Design review of a minibinder against a YbjN domain-containing protein

The starting design is a 63-residue minibinder that rests two helices and the loops beside them on a YbjN domain-containing protein from Acidimicrobiales.

Target sequence: MRRRPHRRHHGFRQALESFFAIEGWPYAPTDVAEVLQTRYGGRTTDWVCLAEIREPGHQLVFYSLVPERGPADRFPEICEYITRANFGLAIGNFELDMHDGEIRYKTSIDVEGATITPAMVKQIVHANVIVTGLYLPGLLAVISGELSATEAIGLAEPPG

Starting binder sequence: MARRRWERLFTEENLRYLAEQIYKTKNEELLKYFLSMMGEENRKRFFKALKEVVEEEEEKRRR

Here is the predicted structure of the unmutated complex.
Amino acid sequence: MRRRPHRRHHGFRQALESFFAIEGWPYAPTDVAEVLQTRYGGRTTDWVCLAEIREPGHQLVFYSLVPERGPADRFPEICEYITRANFGLAIGNFELDMHDGEIRYKTSIDVEGATITPAMVKQIVHANVIVTGLYLPGLLAVISGELSATEAIGLAEPPG
Amino acid sequence: MARRRWERLFTEENLRYLAEQIYKTKNEELLKYFLSMMGEENRKRFFKALKEVVEEEEEKRRR
């Protein structure tokens, strides 16, 4: 059957779904076809994660959504906290949407010219959820006003 | 310089959390990544936490 072959992009979605199956992660569709939803956490709080498949651009983007929005009067402290956290991170970063206070941790991979694998998905997903869990207690304390950004980052003063 | 900045972030709670996540995921590359953020003292504390996680998991399996 040969009329006008249409390239099919099952690599990214297949790799993502294979990763979830291998890890035993339940996931669900969203109302956006290219976006799957899951959850992570479980120690003191869980959070929603989104996996976005951008096949025309050869990208997979993973988000951990911070479960509290930042109120606008805390934006300066939130910005300082996530800026300090981001600076030393090689894999991913926190983002603040200053229009509505949404905070998320983003990791992504662009594999133009290559096939994405479940192992690549594993790395960007694990880095995402583990780093999010590391910084989340401090970030929630900054959002609530319990701690300043400096207190929450825990900067060491020499000599201490 | 960056390593000194992170030293206070590695509380007992955070080190235990990292140890649990590394044990659960078996992700060696992420282990290397997090170790690179730690000075010698925090690495000792991390491996102590990891040993505790392993021992607790072995205890569960004996039942």

The site centers on the target helix spanning K122 to Y135. The binder's first helix meets it with N14, Y17, L18, Q21 and T25, and also reaches target Y40 and R43. Binder N27 sits in the connecting loop, and the second helix adds L30, Y33 and F34. Near the binder's N terminus, a loop lies against target F87, G88, Y135, G154 and L155. All structures and changes in binding described here come from calculation, not experiment.

Each trial edits the parent sequence, meaning the best design up to that point. Edits always refer to binder residues.

Trial 1 makes Y17T in the first helix and is predicted to weaken binding greatly. The tyrosine lies against target I130, G133 and L134 and hydrogen-bonds to the backbone of I130. With threonine, the calculation cannot place the binder reliably. A short, branched side chain probably cannot cover the surface that the ring does.

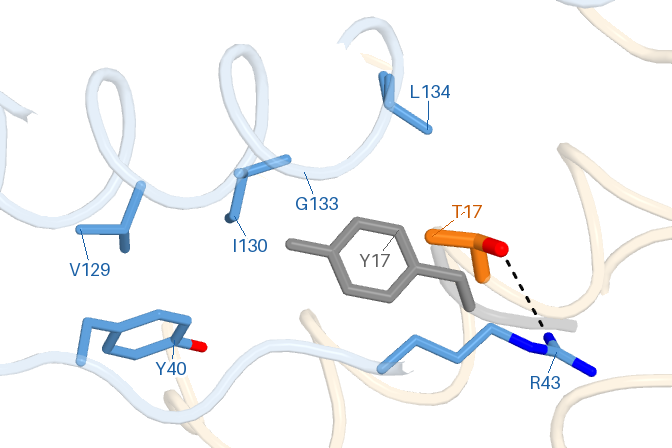
Y17T near target I130, G133 and L134, with the old side chain in gray, the new one in orange and target residues in blue. Here and below, any dashes link polar atoms that lie close in one sampled model; the text goes by what most predictions agree on, which may be fewer bonds.

Trial 2 puts K24Y later in the same helix, and predicted binding is essentially unchanged. The lysine only grazes target Y40, and the tyrosine finds no lasting contact, which suggests a position at the edge of the interface. K24 stays.

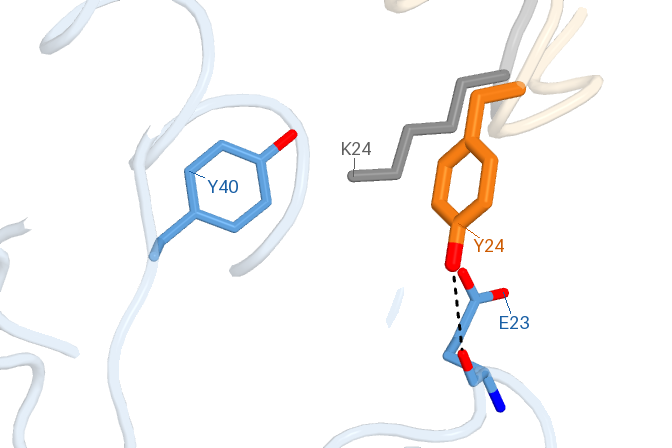
K24Y with target E23 and Y40.

Trial 3, Y17H, is strongly disfavored by the calculation. Where tyrosine covers target I130, G133 and L134, the histidine variant has no dependable binding geometry. Histidine is aromatic, but it may be too small and polar for this largely nonpolar patch.

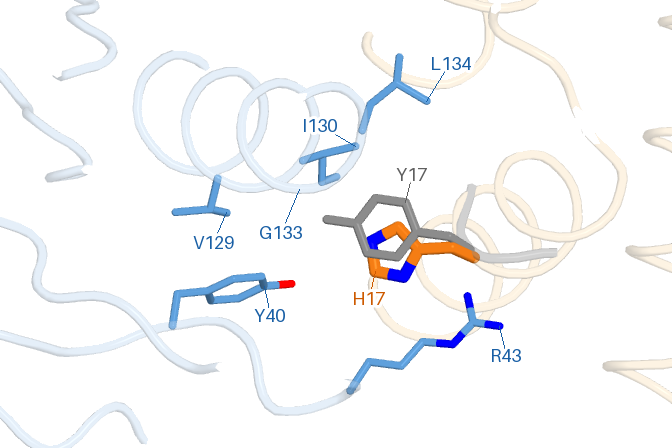
Y17H overlaid on the parent's pose, near target I130, G133 and L134.

Trial 4 places L30E in the second helix and is computed to be unfavorable. The leucine nestles against target H126, A127 and I130. The variant's placement is uncertain, but a likely cost is taking a charged carboxylate out of water at a spot suited to hydrocarbon.

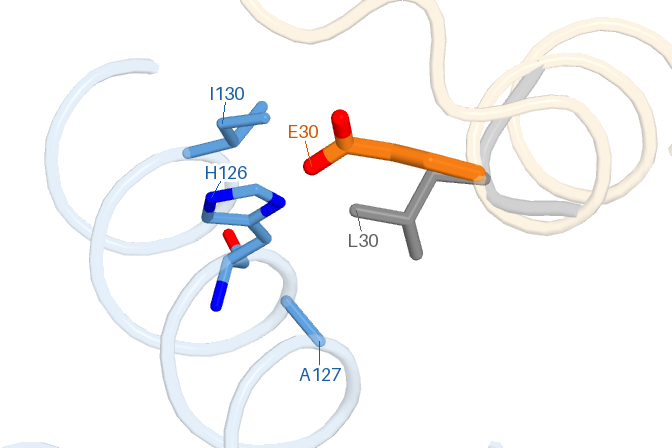
L30E superimposed on the parent's pose, with target H126, A127 and I130.

Trial 5, L18A in the first helix, is predicted to diminish binding. The leucine makes a hydrophobic contact with target L134, and no trustworthy pose emerges with alanine. A methyl group is presumably too short to maintain that contact.

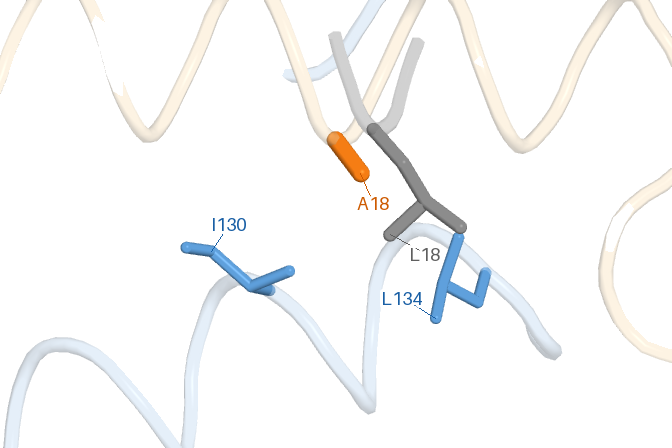
L18A beside target I130 and L134.

Trial 6 makes L30I, which is predicted to strengthen binding. Leucine touches target H126, A127 and I130, whereas isoleucine touches only A127 in this model, and nearby binder F34 gains contact with target L134. Unlike glutamate, isoleucine keeps the position nonpolar, and its different branching may let the second helix settle more comfortably. L30I enters the parent sequence.

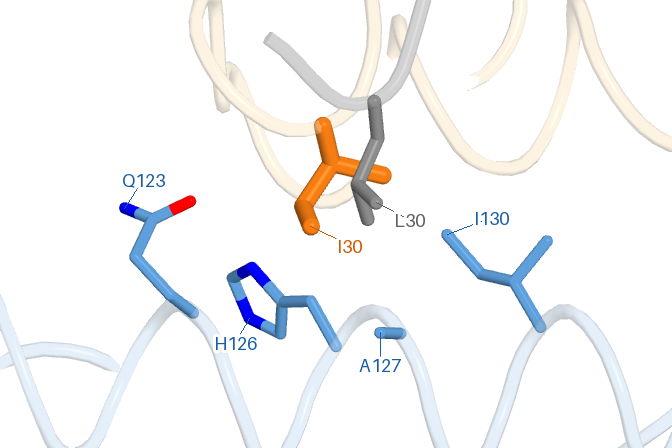
L30I among target Q123, H126, A127 and I130.

Trial 7 introduces L9V in the N-terminal loop, and predicted binding is improved. The leucine rests on target Y135 and E157, while valine merely brushes L155 and A156. Binder F34 also loses its contact with target L134, so the contacts do not explain the gain. The parent sequence now carries L9V and L30I.

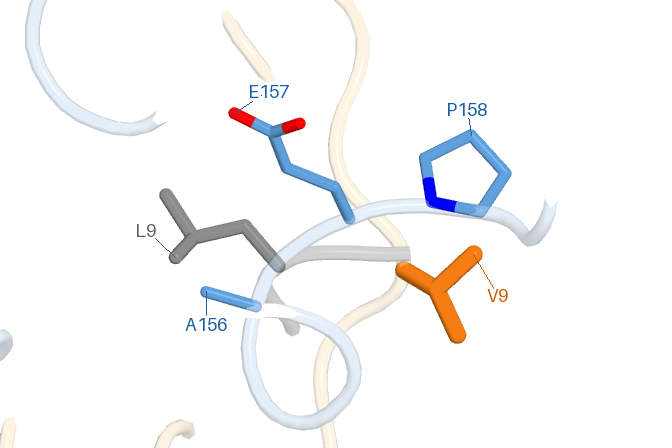
L9V with the earlier binder laid onto the new pose, near target A156, E157 and P158.

Trial 8, Q21V in the first helix, is computed to be highly unfavorable. Glutamine hydrogen-bonds to target Y40 and leans on I130, and valine keeps only the I130 contact. The binder shifts, bringing its R5 and R16 close to the like charges of target R84 and R43, respectively. Hydrogen bonds from binder N14 to target R43 and from binder Y33 to the target I91 backbone disappear. The glutamine's bond to Y40 may therefore help hold the whole binder in register.

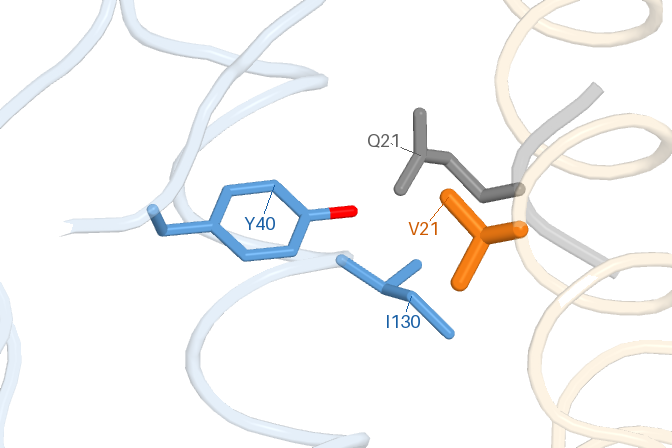
Q21V with target Y40 and I130.

Trial 9 makes F34W in the second helix and is predicted to weaken binding. Tryptophan retains the phenylalanine's contacts with target I130 and V131 and adds L134. However, binder I30 loses the contact it has with target H126 in this parent, and binder Y33 comes away from target I91. The larger ring seems to gain its own contact at the expense of its neighbors.

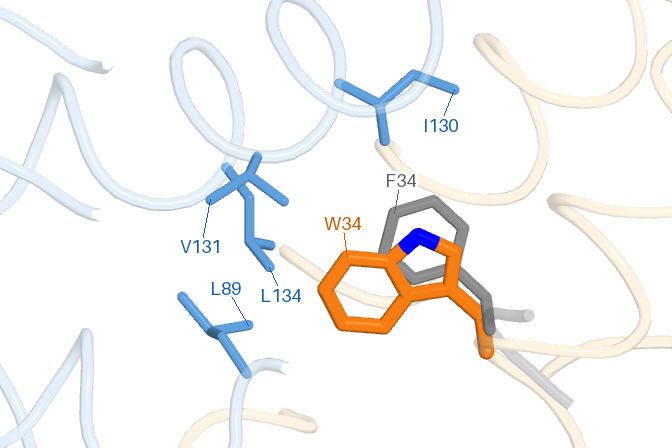
F34W near target L89, I130, V131 and L134.

Trial 10 places N27M in the loop between the helices, and predicted binding is sharply reduced. The asparagine touches target K122 and hydrogen-bonds to Q123 and H126. Methionine has no side-chain amide to reproduce those bonds, which may be why the binder no longer adopts a well-defined pose.

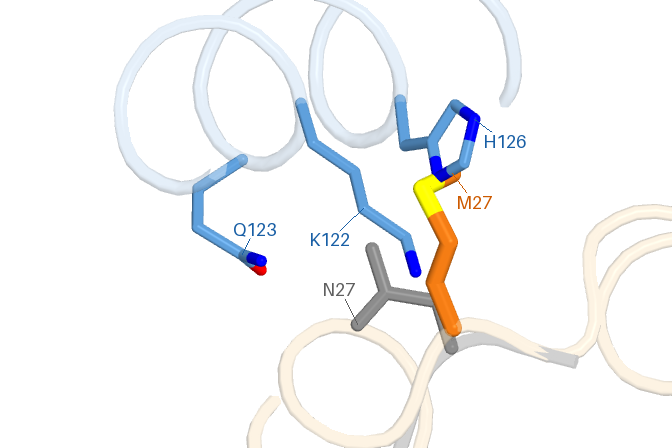
N27M overlaid on the parent's pose, beside target K122, Q123 and H126.

Trial 11, Y17F, leaves predicted binding about the same. Phenylalanine stays against target R43, G133 and L134 but gives up the tyrosine's packing and hydrogen bond with I130. Meanwhile, target L134 gains a backbone hydrogen bond from binder N14 and a contact from binder F34. The hydroxyl appears dispensable when the ring remains, although these gains may offset its loss. The parent sequence keeps Y17.

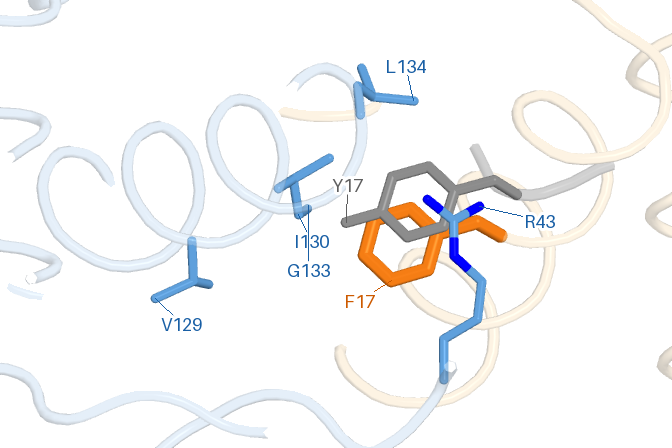
Y17F with target R43, I130, G133 and L134.

Trial 12 makes Y17D and is predicted to diminish binding severely. Aspartate forms a salt bridge with target R43 but abandons I130, G133 and L134, and binder I30 parts from target H126. The charge pair evidently does not repay the loss of the ring's nonpolar coverage.

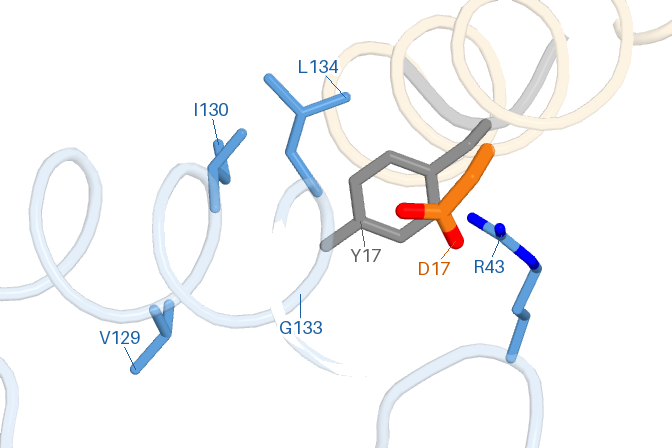
Y17D near target R43, I130, G133 and L134.

Trial 13, Q21L, is heavily disfavored by the calculation. Leucine preserves the contact with target I130 but cannot hydrogen-bond to Y40, and a new contact between binder I30 and target Q123 does not compensate. Valine and leucine differ in size and branching yet fare alike, pointing to the missing amide as the likely cause.

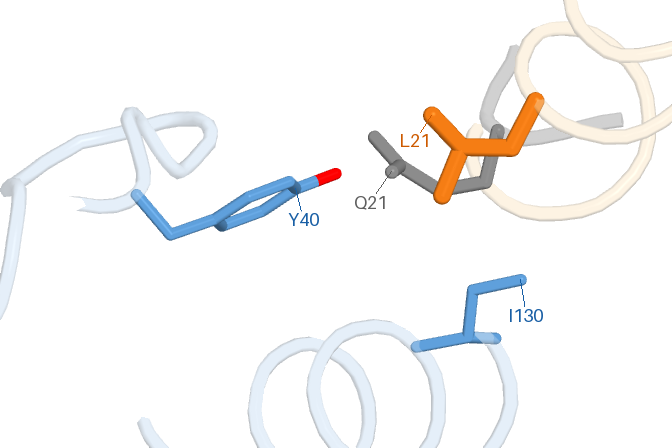
Q21L beside target Y40 and I130.

Trial 14 introduces Y17W and is computed to be roughly neutral. Tryptophan still covers target R43, G133 and L134, hydrogen-bonds to the I130 backbone, and extends to Y40 and G42. There seems to be room for a larger aromatic here, but the added reach brings no clear predicted benefit, and Y17 stays.

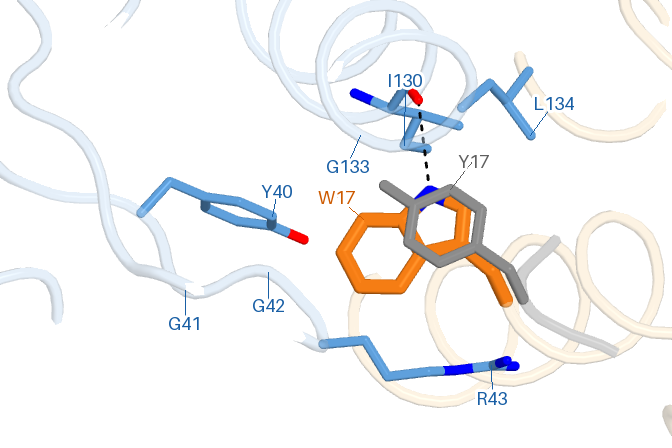
Y17W among target Y40, G42, R43, I130, G133 and L134.

Trial 15, Y17L, is predicted to weaken binding by a wide margin. Leucine only skims target R43, G133 and L134. Around target R43, binder E20 gains a salt bridge, but binder N14 loses its hydrogen bond and binder R16 brings a positive charge close. Taken with the other edits at 17, this suggests that hydrophobicity alone is insufficient. A broad, flat, mostly nonpolar ring may be needed to lie over target G133, which has no side chain to meet it.

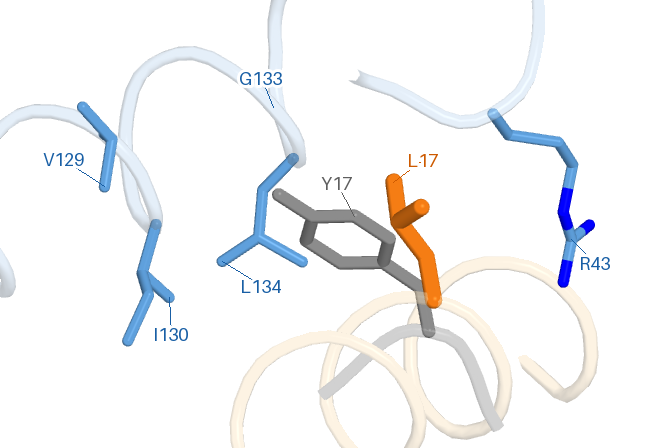
Y17L with target R43, I130, G133 and L134.

Trial 16 makes Y33L in the second helix, and predicted binding is reduced. Tyrosine lies against the target loop at A90 and I91 and hydrogen-bonds to their backbone, while leucine scarcely reaches A90. Elsewhere, binder F10 gains target L134 and binder I30 loses target H126. The lost hold on the loop is the probable cost, though this edit cannot separate the ring's role from the hydroxyl's.

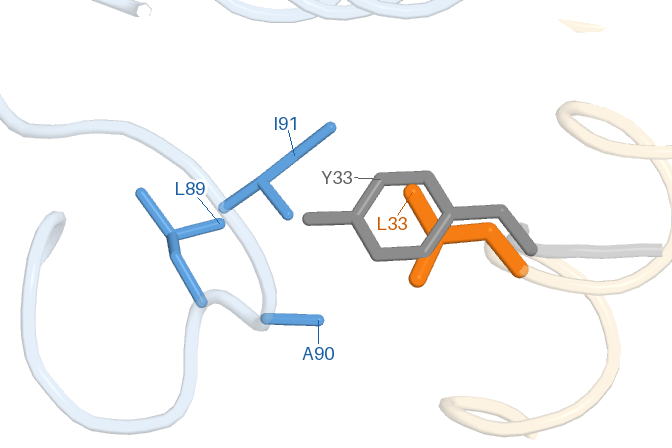
Y33L beside target L89, A90 and I91.

Trial 17 places N14I early in the first helix and is predicted to boost binding. Asparagine hydrogen-bonds to target R43 and touches L134. Isoleucine gives up that bond and sits against both L134 and A156. The binder's adjoining loop also engages, with F10 meeting target L134 and E157, and T11 hydrogen-bonding to the backbone of target L155. A nonpolar side chain here plausibly links the central patch to the target's C-terminal segment. N14I is kept.

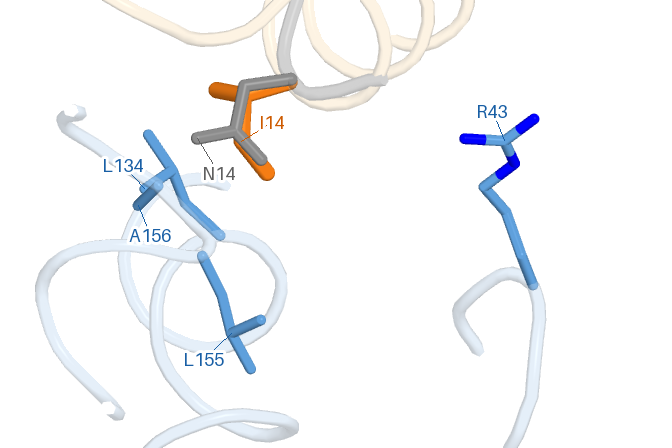
N14I near target R43, L134, L155 and A156.

The best design overall combines L9V, N14I and L30I. It is predicted to bind far better than the starting design, and its interface is modelled with confidence.

Final binder sequence: MARRRWERVFTEEILRYLAEQIYKTKNEEILKYFLSMMGEENRKRFFKALKEVVEEEEEKRRR

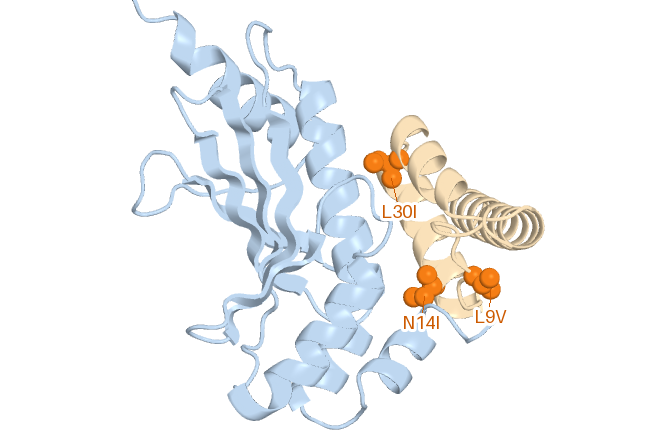
The final complex, with the target in pale blue, the binder in pale orange and the side chains that differ from the start as orange spheres.

The predictions favor a binder that covers the nonpolar face formed by target A127, I130, V131, G133 and L134. Binder position 17 calls for a large aromatic, with tyrosine, phenylalanine and tryptophan about equal. Around it, the preferred side chains are isoleucine at 14 and 30, leucine at 18 and phenylalanine at 34. Valine is favored over leucine at 9, for reasons the contacts leave unclear.

At the rim of that face, the predictions favor keeping specific hydrogen bonds: binder Q21 to target Y40, binder N27 to target Q123 and H126, and binder Y33 to the target backbone at A90 and I91. The final model also has salt bridges from binder R8 to target E157 and from binder E20 to target R43, though neither binder position is edited in these trials. The calculations argue against smaller polar or aliphatic residues at 17, nonpolar replacements for the amides at 21 and 27, a negative charge at 30, shorter side chains at 18 and 33, and extra bulk at 34.